Scientist: The target is a DUF2383 domain-containing protein from Pseudomonadota, with this sequence: MSETPASDLKERIDTIEEAYELFLAYAAQGRERDDESEAGGVRAFLGKAIGALDGLHGAAIEAAGNASQGAREWASYLEIVKDDAARAKTLLEFAAAQPFLSSELIDNLNATNHVRTLLTDVFLLDSALDANAGA

The starting design is a 69-residue minibinder: SMSKAERIAVYAEKLEEVAEEKGLSPEEAERLARAVINYFELRGDPDLSDEEIIERRVSLLERIIKYLQ

Folding the sequences together gives this model.
Amino acid sequence: MSETPASDLKERIDTIEEAYELFLAYAAQGRERDDESEAGGVRAFLGKAIGALDGLHGAAIEAAGNASQGAREWASYLEIVKDDAARAKTLLEFAAAQPFLSSELIDNLNATNHVRTLLTDVFLLDSALDANAGA
Amino acid sequence: SMSKAERIAVYAEKLEEVAEEKGLSPEEAERLARAVINYFELRGDPDLSDEEIIERRVSLLERIIKYLQ
């Protein structure tokens, strides 16, 4: 469990980024299907990413709660993140529901606008956390 | 000076070489190199030299290859 709201948000961001890196690797393999016996495989990382997205908005709200400047702008931005996270989560859950995960399916998942948009949100959040820490 | 497209081709060639050295087939190496390049187009790069840019991409590629092993 994270000791601070900023630490919890950072852990979720790191989890999402790590999962995406695994998806890139999987997409490159040319596989027709996953192997459900693989511990730490693509399905495990789908679950981790879904879990990180589930709490992302709440963690971000708590991390931003002490901002002395830009509170209104933070609140508006985090509504965008909430919507984007929900859309990305839906796509990850759709992928996780498939009986087989081909490299082609994961490559297409990686290319969706919703996943890419969520990633850009995550990159901005990460930068914003760094800016607050330096304040 | 090289255009953006020319720099991307240089990055792709280098990434493919590293991936093949790590045991990926030419087809896997090409796909992964393209994925890494596209990832950094999305993430963006600060003001870095071409060498630093290549180093970051190679570092990510090597980390991704570890997931395959």

Where do they meet?

Colleague: On a helical face of the target. Binder helix 2 lies against the target's Tyr20, Leu24, Ala28, Arg116, Leu119, Thr120 and Phe123, with a salt bridge to Glu17. Binder helix 3 covers the target's Glu18, Glu21, Leu22, Leu24, Ala25 and Gln29. All structures and binding effects here are computed, and none is measured. Each variant is compared with the parent sequence, meaning the best design up to that point.

Scientist: What does Leu32 to Arg do in helix 2?

Colleague: Predicted affinity falls. Leu32 rests against target Ala28, whereas the Arg variant has no reliable bound structure. A long, charged side chain probably suits that small nonpolar surface poorly. Leu stays.

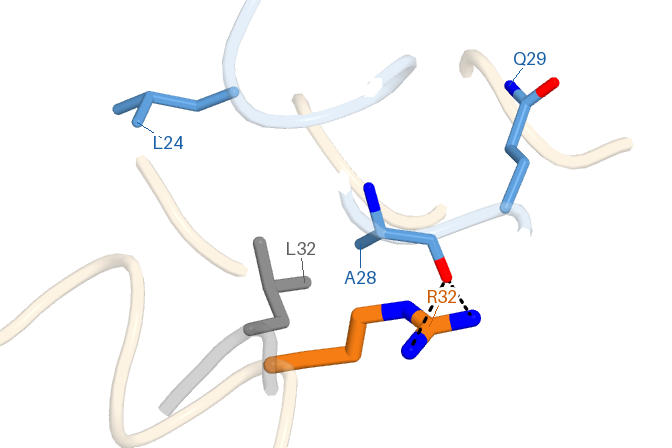
Leu32 to Arg near target Leu24, Ala28 and Gln29, with the old side chain gray, the new one orange and target residues blue. In every panel, a dashed line is a polar contact in that particular model; the text follows the consensus of the predictions, so the two can differ.

Scientist: And Leu42 to Gln, further along that helix?

Colleague: That is expected to reduce affinity, so it is dropped. Leu42 nestles against target Arg116, Leu119 and Thr120, and with Gln the binder's placement becomes uncertain. An amide may be too polar for this patch.

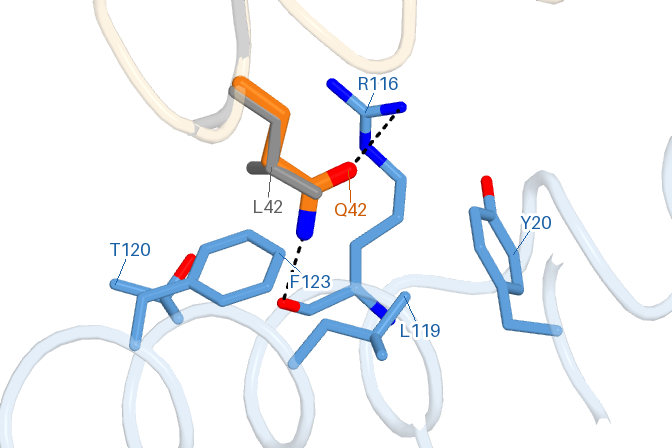
Leu42 to Gln beside target Arg116, Leu119, Thr120 and Phe123.

Scientist: In helix 3, what about Ile64 to Asp?

Colleague: It is predicted to be damaging. Ile64 sits against target Glu21, Leu24 and Ala25, while the Asp variant gives no dependable complex. Losing hydrophobic surface and bringing an acid near Glu21 could both contribute. Ile remains.

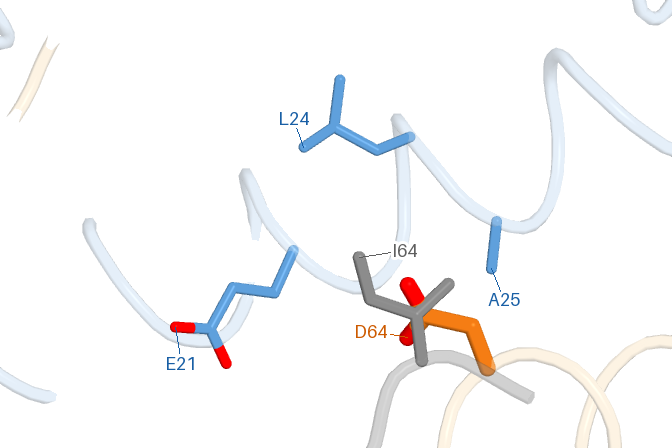
Ile64 to Asp with target Glu21, Leu24 and Ala25.

Scientist: How does Leu68 to Gln fare, near the binder's C-terminus?

Colleague: It is predicted to be tolerated, with no clear gain. Gln touches target Ala25 and Gln29 just as Leu does, suggesting that this partly polar spot accepts either. The parent sequence keeps Leu.

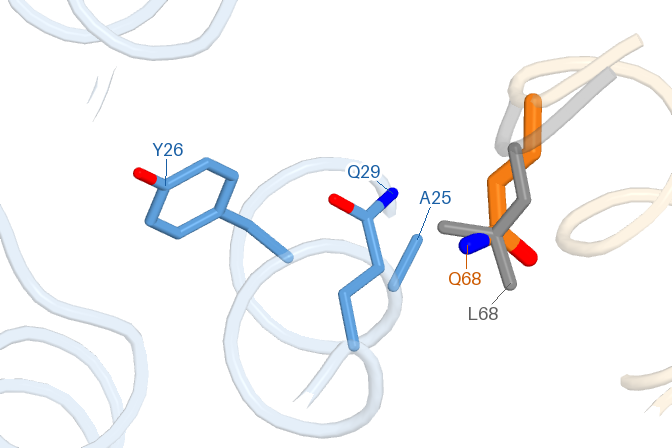
Leu68 to Gln near target Ala25, Tyr26 and Gln29.

Scientist: Next door, what happens with Tyr67 to Phe?

Colleague: Predicted affinity rises. Tyr contacts target Glu18, Glu21 and Leu22. Phe keeps Glu21 and Leu22, leaves Glu18 and reaches target Phe45. Without its hydroxyl, the ring seems to settle into more hydrophobic surroundings. Phe67 joins the parent sequence.

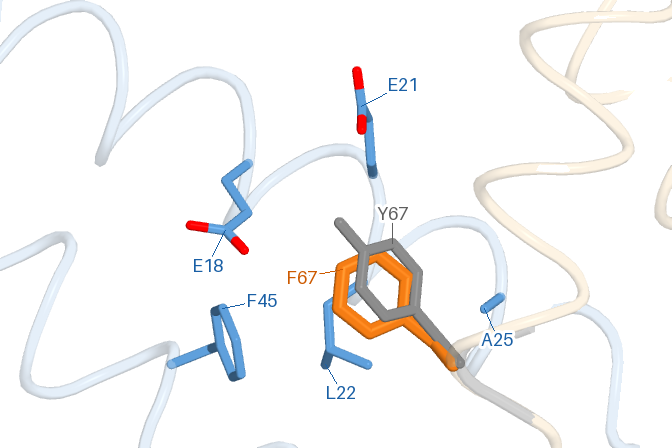
Tyr67 to Phe among target Glu18, Glu21, Leu22, Ala25 and Phe45.

Scientist: What about Ser49 to Thr, in a binder loop?

Colleague: Predicted affinity is essentially unchanged. Neither residue makes lasting contact with the target, so the extra methyl group presumably has nothing to engage. Ser stays.

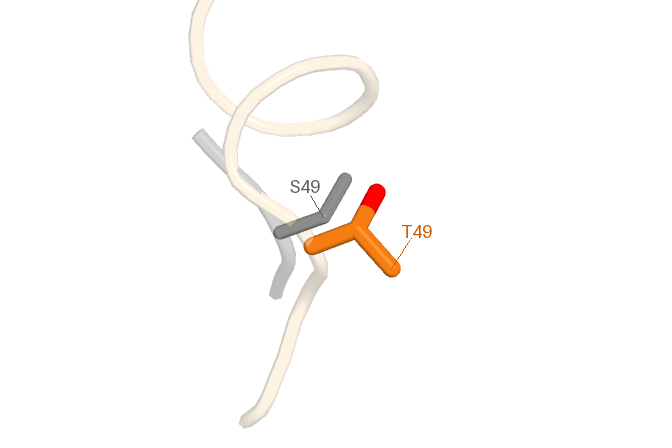
Ser49 to Thr, with no target residue close enough to be drawn.

Scientist: Back in helix 2, how does Arg31 to Lys do?

Colleague: It is expected to enhance affinity, and is carried forward. Arg hydrogen-bonds to the backbone of target Ala28, whereas Lys leans against that residue. Binder Ala35 gains contact with target Leu24, while binder Leu42 loses some with target Leu119 and Phe123. The slimmer side chain may let the helix sit differently, though these mixed changes leave the cause unclear.

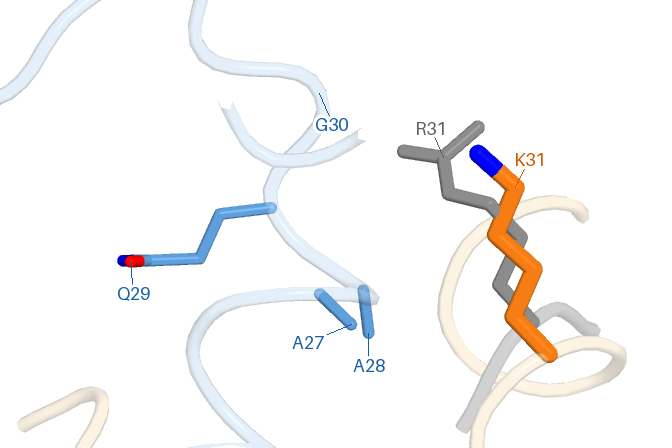
Arg31 to Lys beside target Ala27, Ala28, Gln29 and Gly30.

Scientist: And Phe67 to Lys?

Colleague: Predicted affinity falls sharply. Lys forms salt bridges with target Glu18 and Glu21 and still touches Leu22, but gives up Phe45. Contact with target Leu24 also passes from binder Ile64 to Tyr39. The charge pairs apparently cannot make up for the ring's packing, perhaps because charged groups must shed water to meet. Phe is retained.

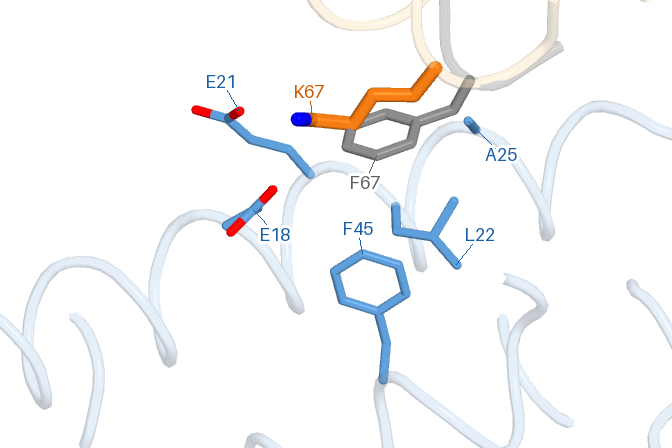
Phe67 to Lys among target Glu18, Glu21, Leu22, Ala25 and Phe45.

Scientist: What comes of Leu42 to Asn?

Colleague: It is predicted to be very damaging. In this parent sequence Leu42 lies against target Arg116 and Thr120, and with Asn no convincing arrangement emerges. As with Gln, polarity is a likely problem, and Asn also offers less surface for packing. Leu stays.

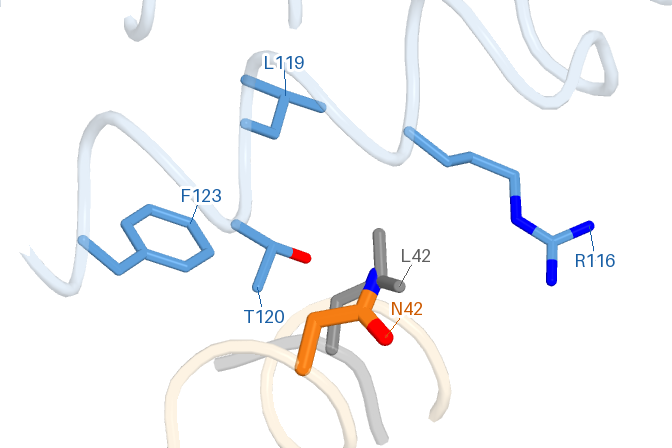
Leu42 to Asn near target Arg116, Leu119, Thr120 and Phe123.

Scientist: How about Glu28 to Tyr, early in binder helix 2?

Colleague: That is expected to reduce affinity greatly, and is discarded. Binder Glu28 only grazes target Ala28 and Gln29, yet the Tyr variant cannot be placed reliably. A bulky ring may crowd this edge, although such light contacts explain little.

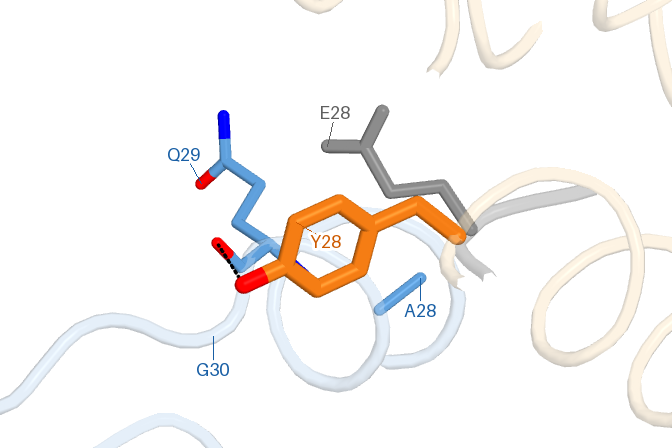
Binder Glu28 to Tyr beside target Ala28, Gln29 and Gly30.

Scientist: What does Arg63 to Asn do in helix 3?

Colleague: Predicted affinity falls steeply. Arg63 forms a salt bridge with target Glu21, which the short, neutral Asn hardly reaches. Both length and positive charge seem useful here, so Arg remains.

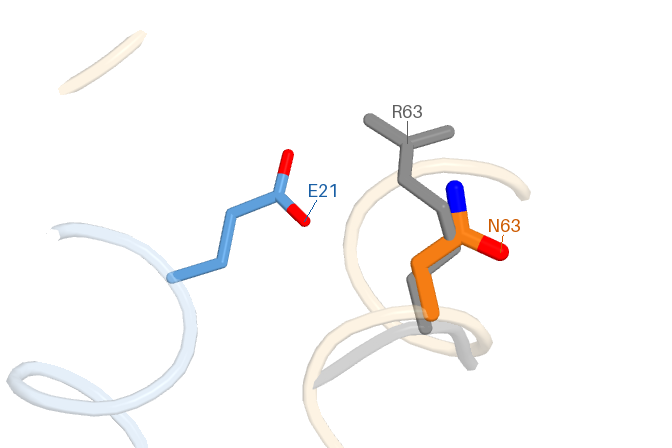
Arg63 to Asn opposite target Glu21.

Scientist: And Arg43 to Lys, in helix 2?

Colleague: This replacement is predicted to be advantageous. Lys gives up Arg's salt bridge with target Glu17 but stays against target Phe123, and binder Leu42 regains contact with that ring. Better packing around Phe123 may outweigh the lost charge pair. Lys43 enters the parent sequence.

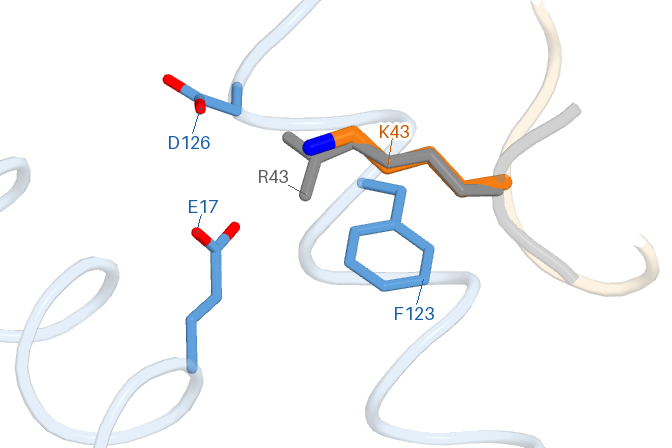
Arg43 to Lys near target Glu17, Phe123 and Asp126.

Scientist: What about Ala35 to Gly, in the middle of that helix?

Colleague: Predicted affinity holds about level. Ala's methyl group meets target Leu24, which Gly scarcely brushes. Binder Leu32 picks up contact with Leu24, possibly compensating. With no gain, Ala is kept.

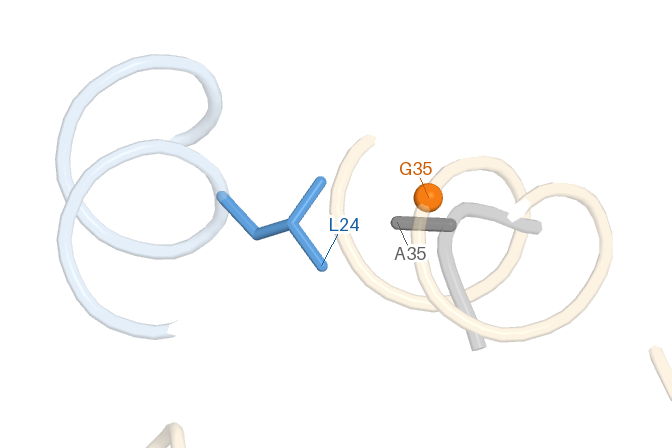
Ala35 to Gly opposite target Leu24.

Scientist: How does Lys43 to Tyr turn out?

Colleague: A large reduction in affinity is expected. Lys lies along target Phe123, but the Tyr variant has no trustworthy binding mode. Since Arg and Lys both fit, this position may need flexibility, positive charge or both. Lys stays.

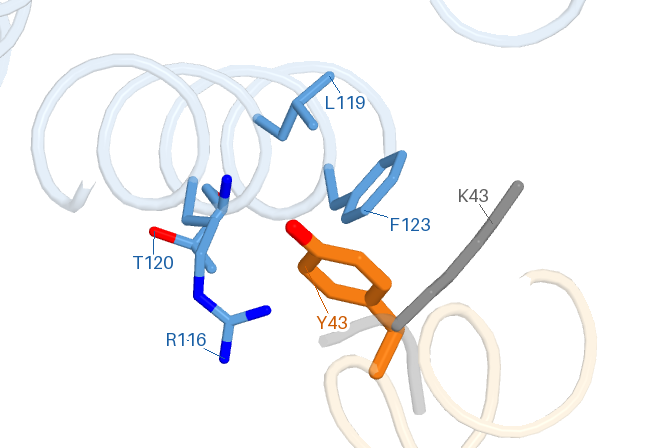
Lys43 to Tyr, with the variant laid onto the earlier design's pose, near target Arg116, Leu119, Thr120 and Phe123.

Scientist: And Ile64 to Glu?

Colleague: It is predicted to be severely damaging. The binder shifts, and Glu64 meets target Leu22 and Phe45 in place of Glu21, Leu24 and Ala25. Binder Leu32 loses target Ala28, and binder Leu60 and Arg63 lose their packing and salt bridge with target Glu21. Binder Leu24 and Glu28 now lean on target Gln29, and Glu28 also on Ala28. As with Asp, an acid seems incompatible with Ile's usual seat, so Ile remains.

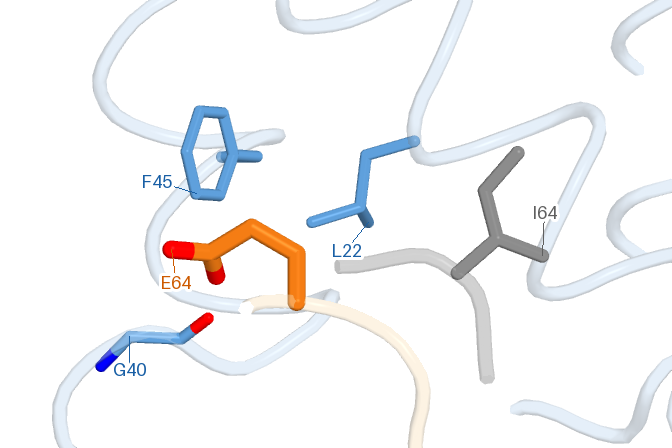
Ile64 to Glu, with the old binder laid onto the new pose, near target Leu22, Gly40 and Phe45.

Scientist: What happens with binder Glu28 to Val?

Colleague: Predicted affinity rises, and Val is adopted. Both side chains only skim target Ala28, so the contacts don't explain the gain. Removing a charge without adding Tyr's bulk is one possible reason.

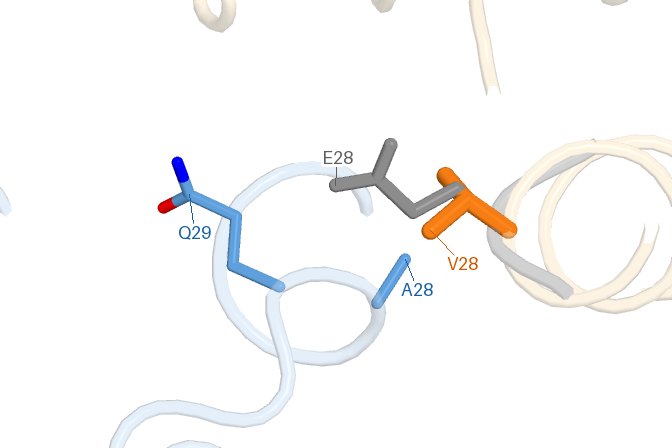
Binder Glu28 to Val beside target Ala28 and Gln29.

Scientist: And Leu42 to Arg?

Colleague: That is expected to reduce affinity substantially. Leu42 now contacts target Arg116, Leu119, Thr120 and Phe123. Arg keeps only the packing against Phe123 and brings its positive charge close to Arg116. Binder Lys31 gains a hydrogen bond to the backbone of target Ala27, evidently too little to compensate. Repulsion probably adds to the loss of hydrophobic fit suggested by Gln and Asn. Leu stays.

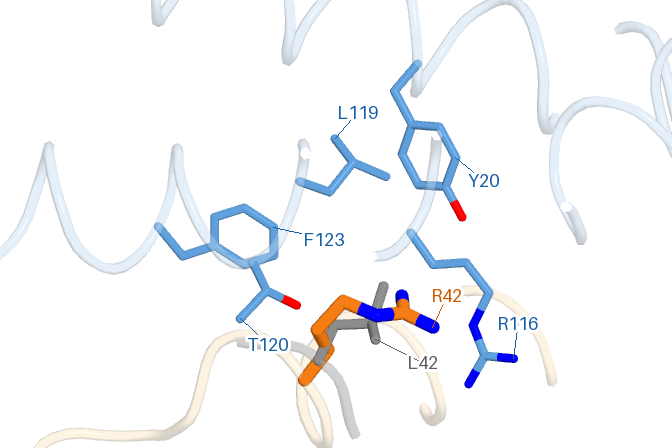
Leu42 to Arg among target Tyr20, Arg116, Leu119, Thr120 and Phe123.

Scientist: Which design comes out best overall?

Colleague: The one combining Tyr67 to Phe, Arg31 to Lys, Arg43 to Lys and Glu28 to Val. Its predicted affinity is far above the starting design's, and its interface is modelled with confidence.

Its sequence is: SMSKAERIAVYAEKLEEVAEEKGLSPEVAEKLARAVINYFELKGDPDLSDEEIIERRVSLLERIIKFLQ

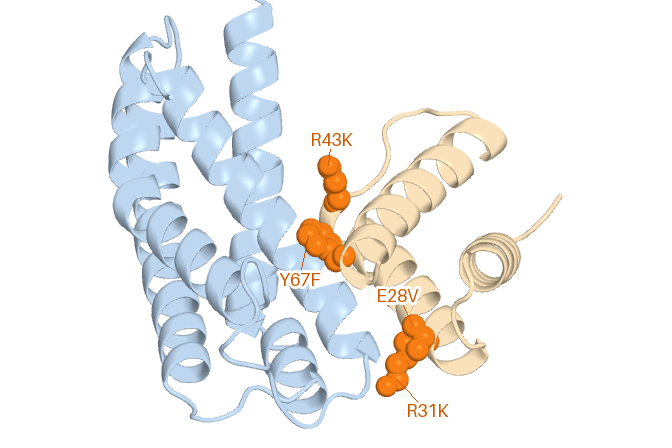
The whole final complex, with the target pale blue, the binder pale orange and side chains that differ from the start as orange spheres.

Scientist: So what does this target want from a binder?

Colleague: The predictions favor a hydrophobic center on the binder: Leu32 against target Ala28, Leu42 against the patch from target Arg116 to Phe123, Ile64 against target Leu24 and Ala25, and Phe67 reaching target Leu22 and Phe45. Binder Tyr39 and Leu60 add packing, though neither is varied.

Around that center, they favor a long, positive Arg63 paired with target Glu21, flexible Lys at binder positions 31 and 43, and compact Val at 28. Binder positions 35, 49 and 68 accept the modest replacements tried.

They disfavor charges at binder positions 32, 64 and 67, polar or charged side chains at 42, a short neutral one at 63, and bulky Tyr at 28 or 43. On this surface, a new salt bridge is not expected to repay the loss of good hydrophobic packing.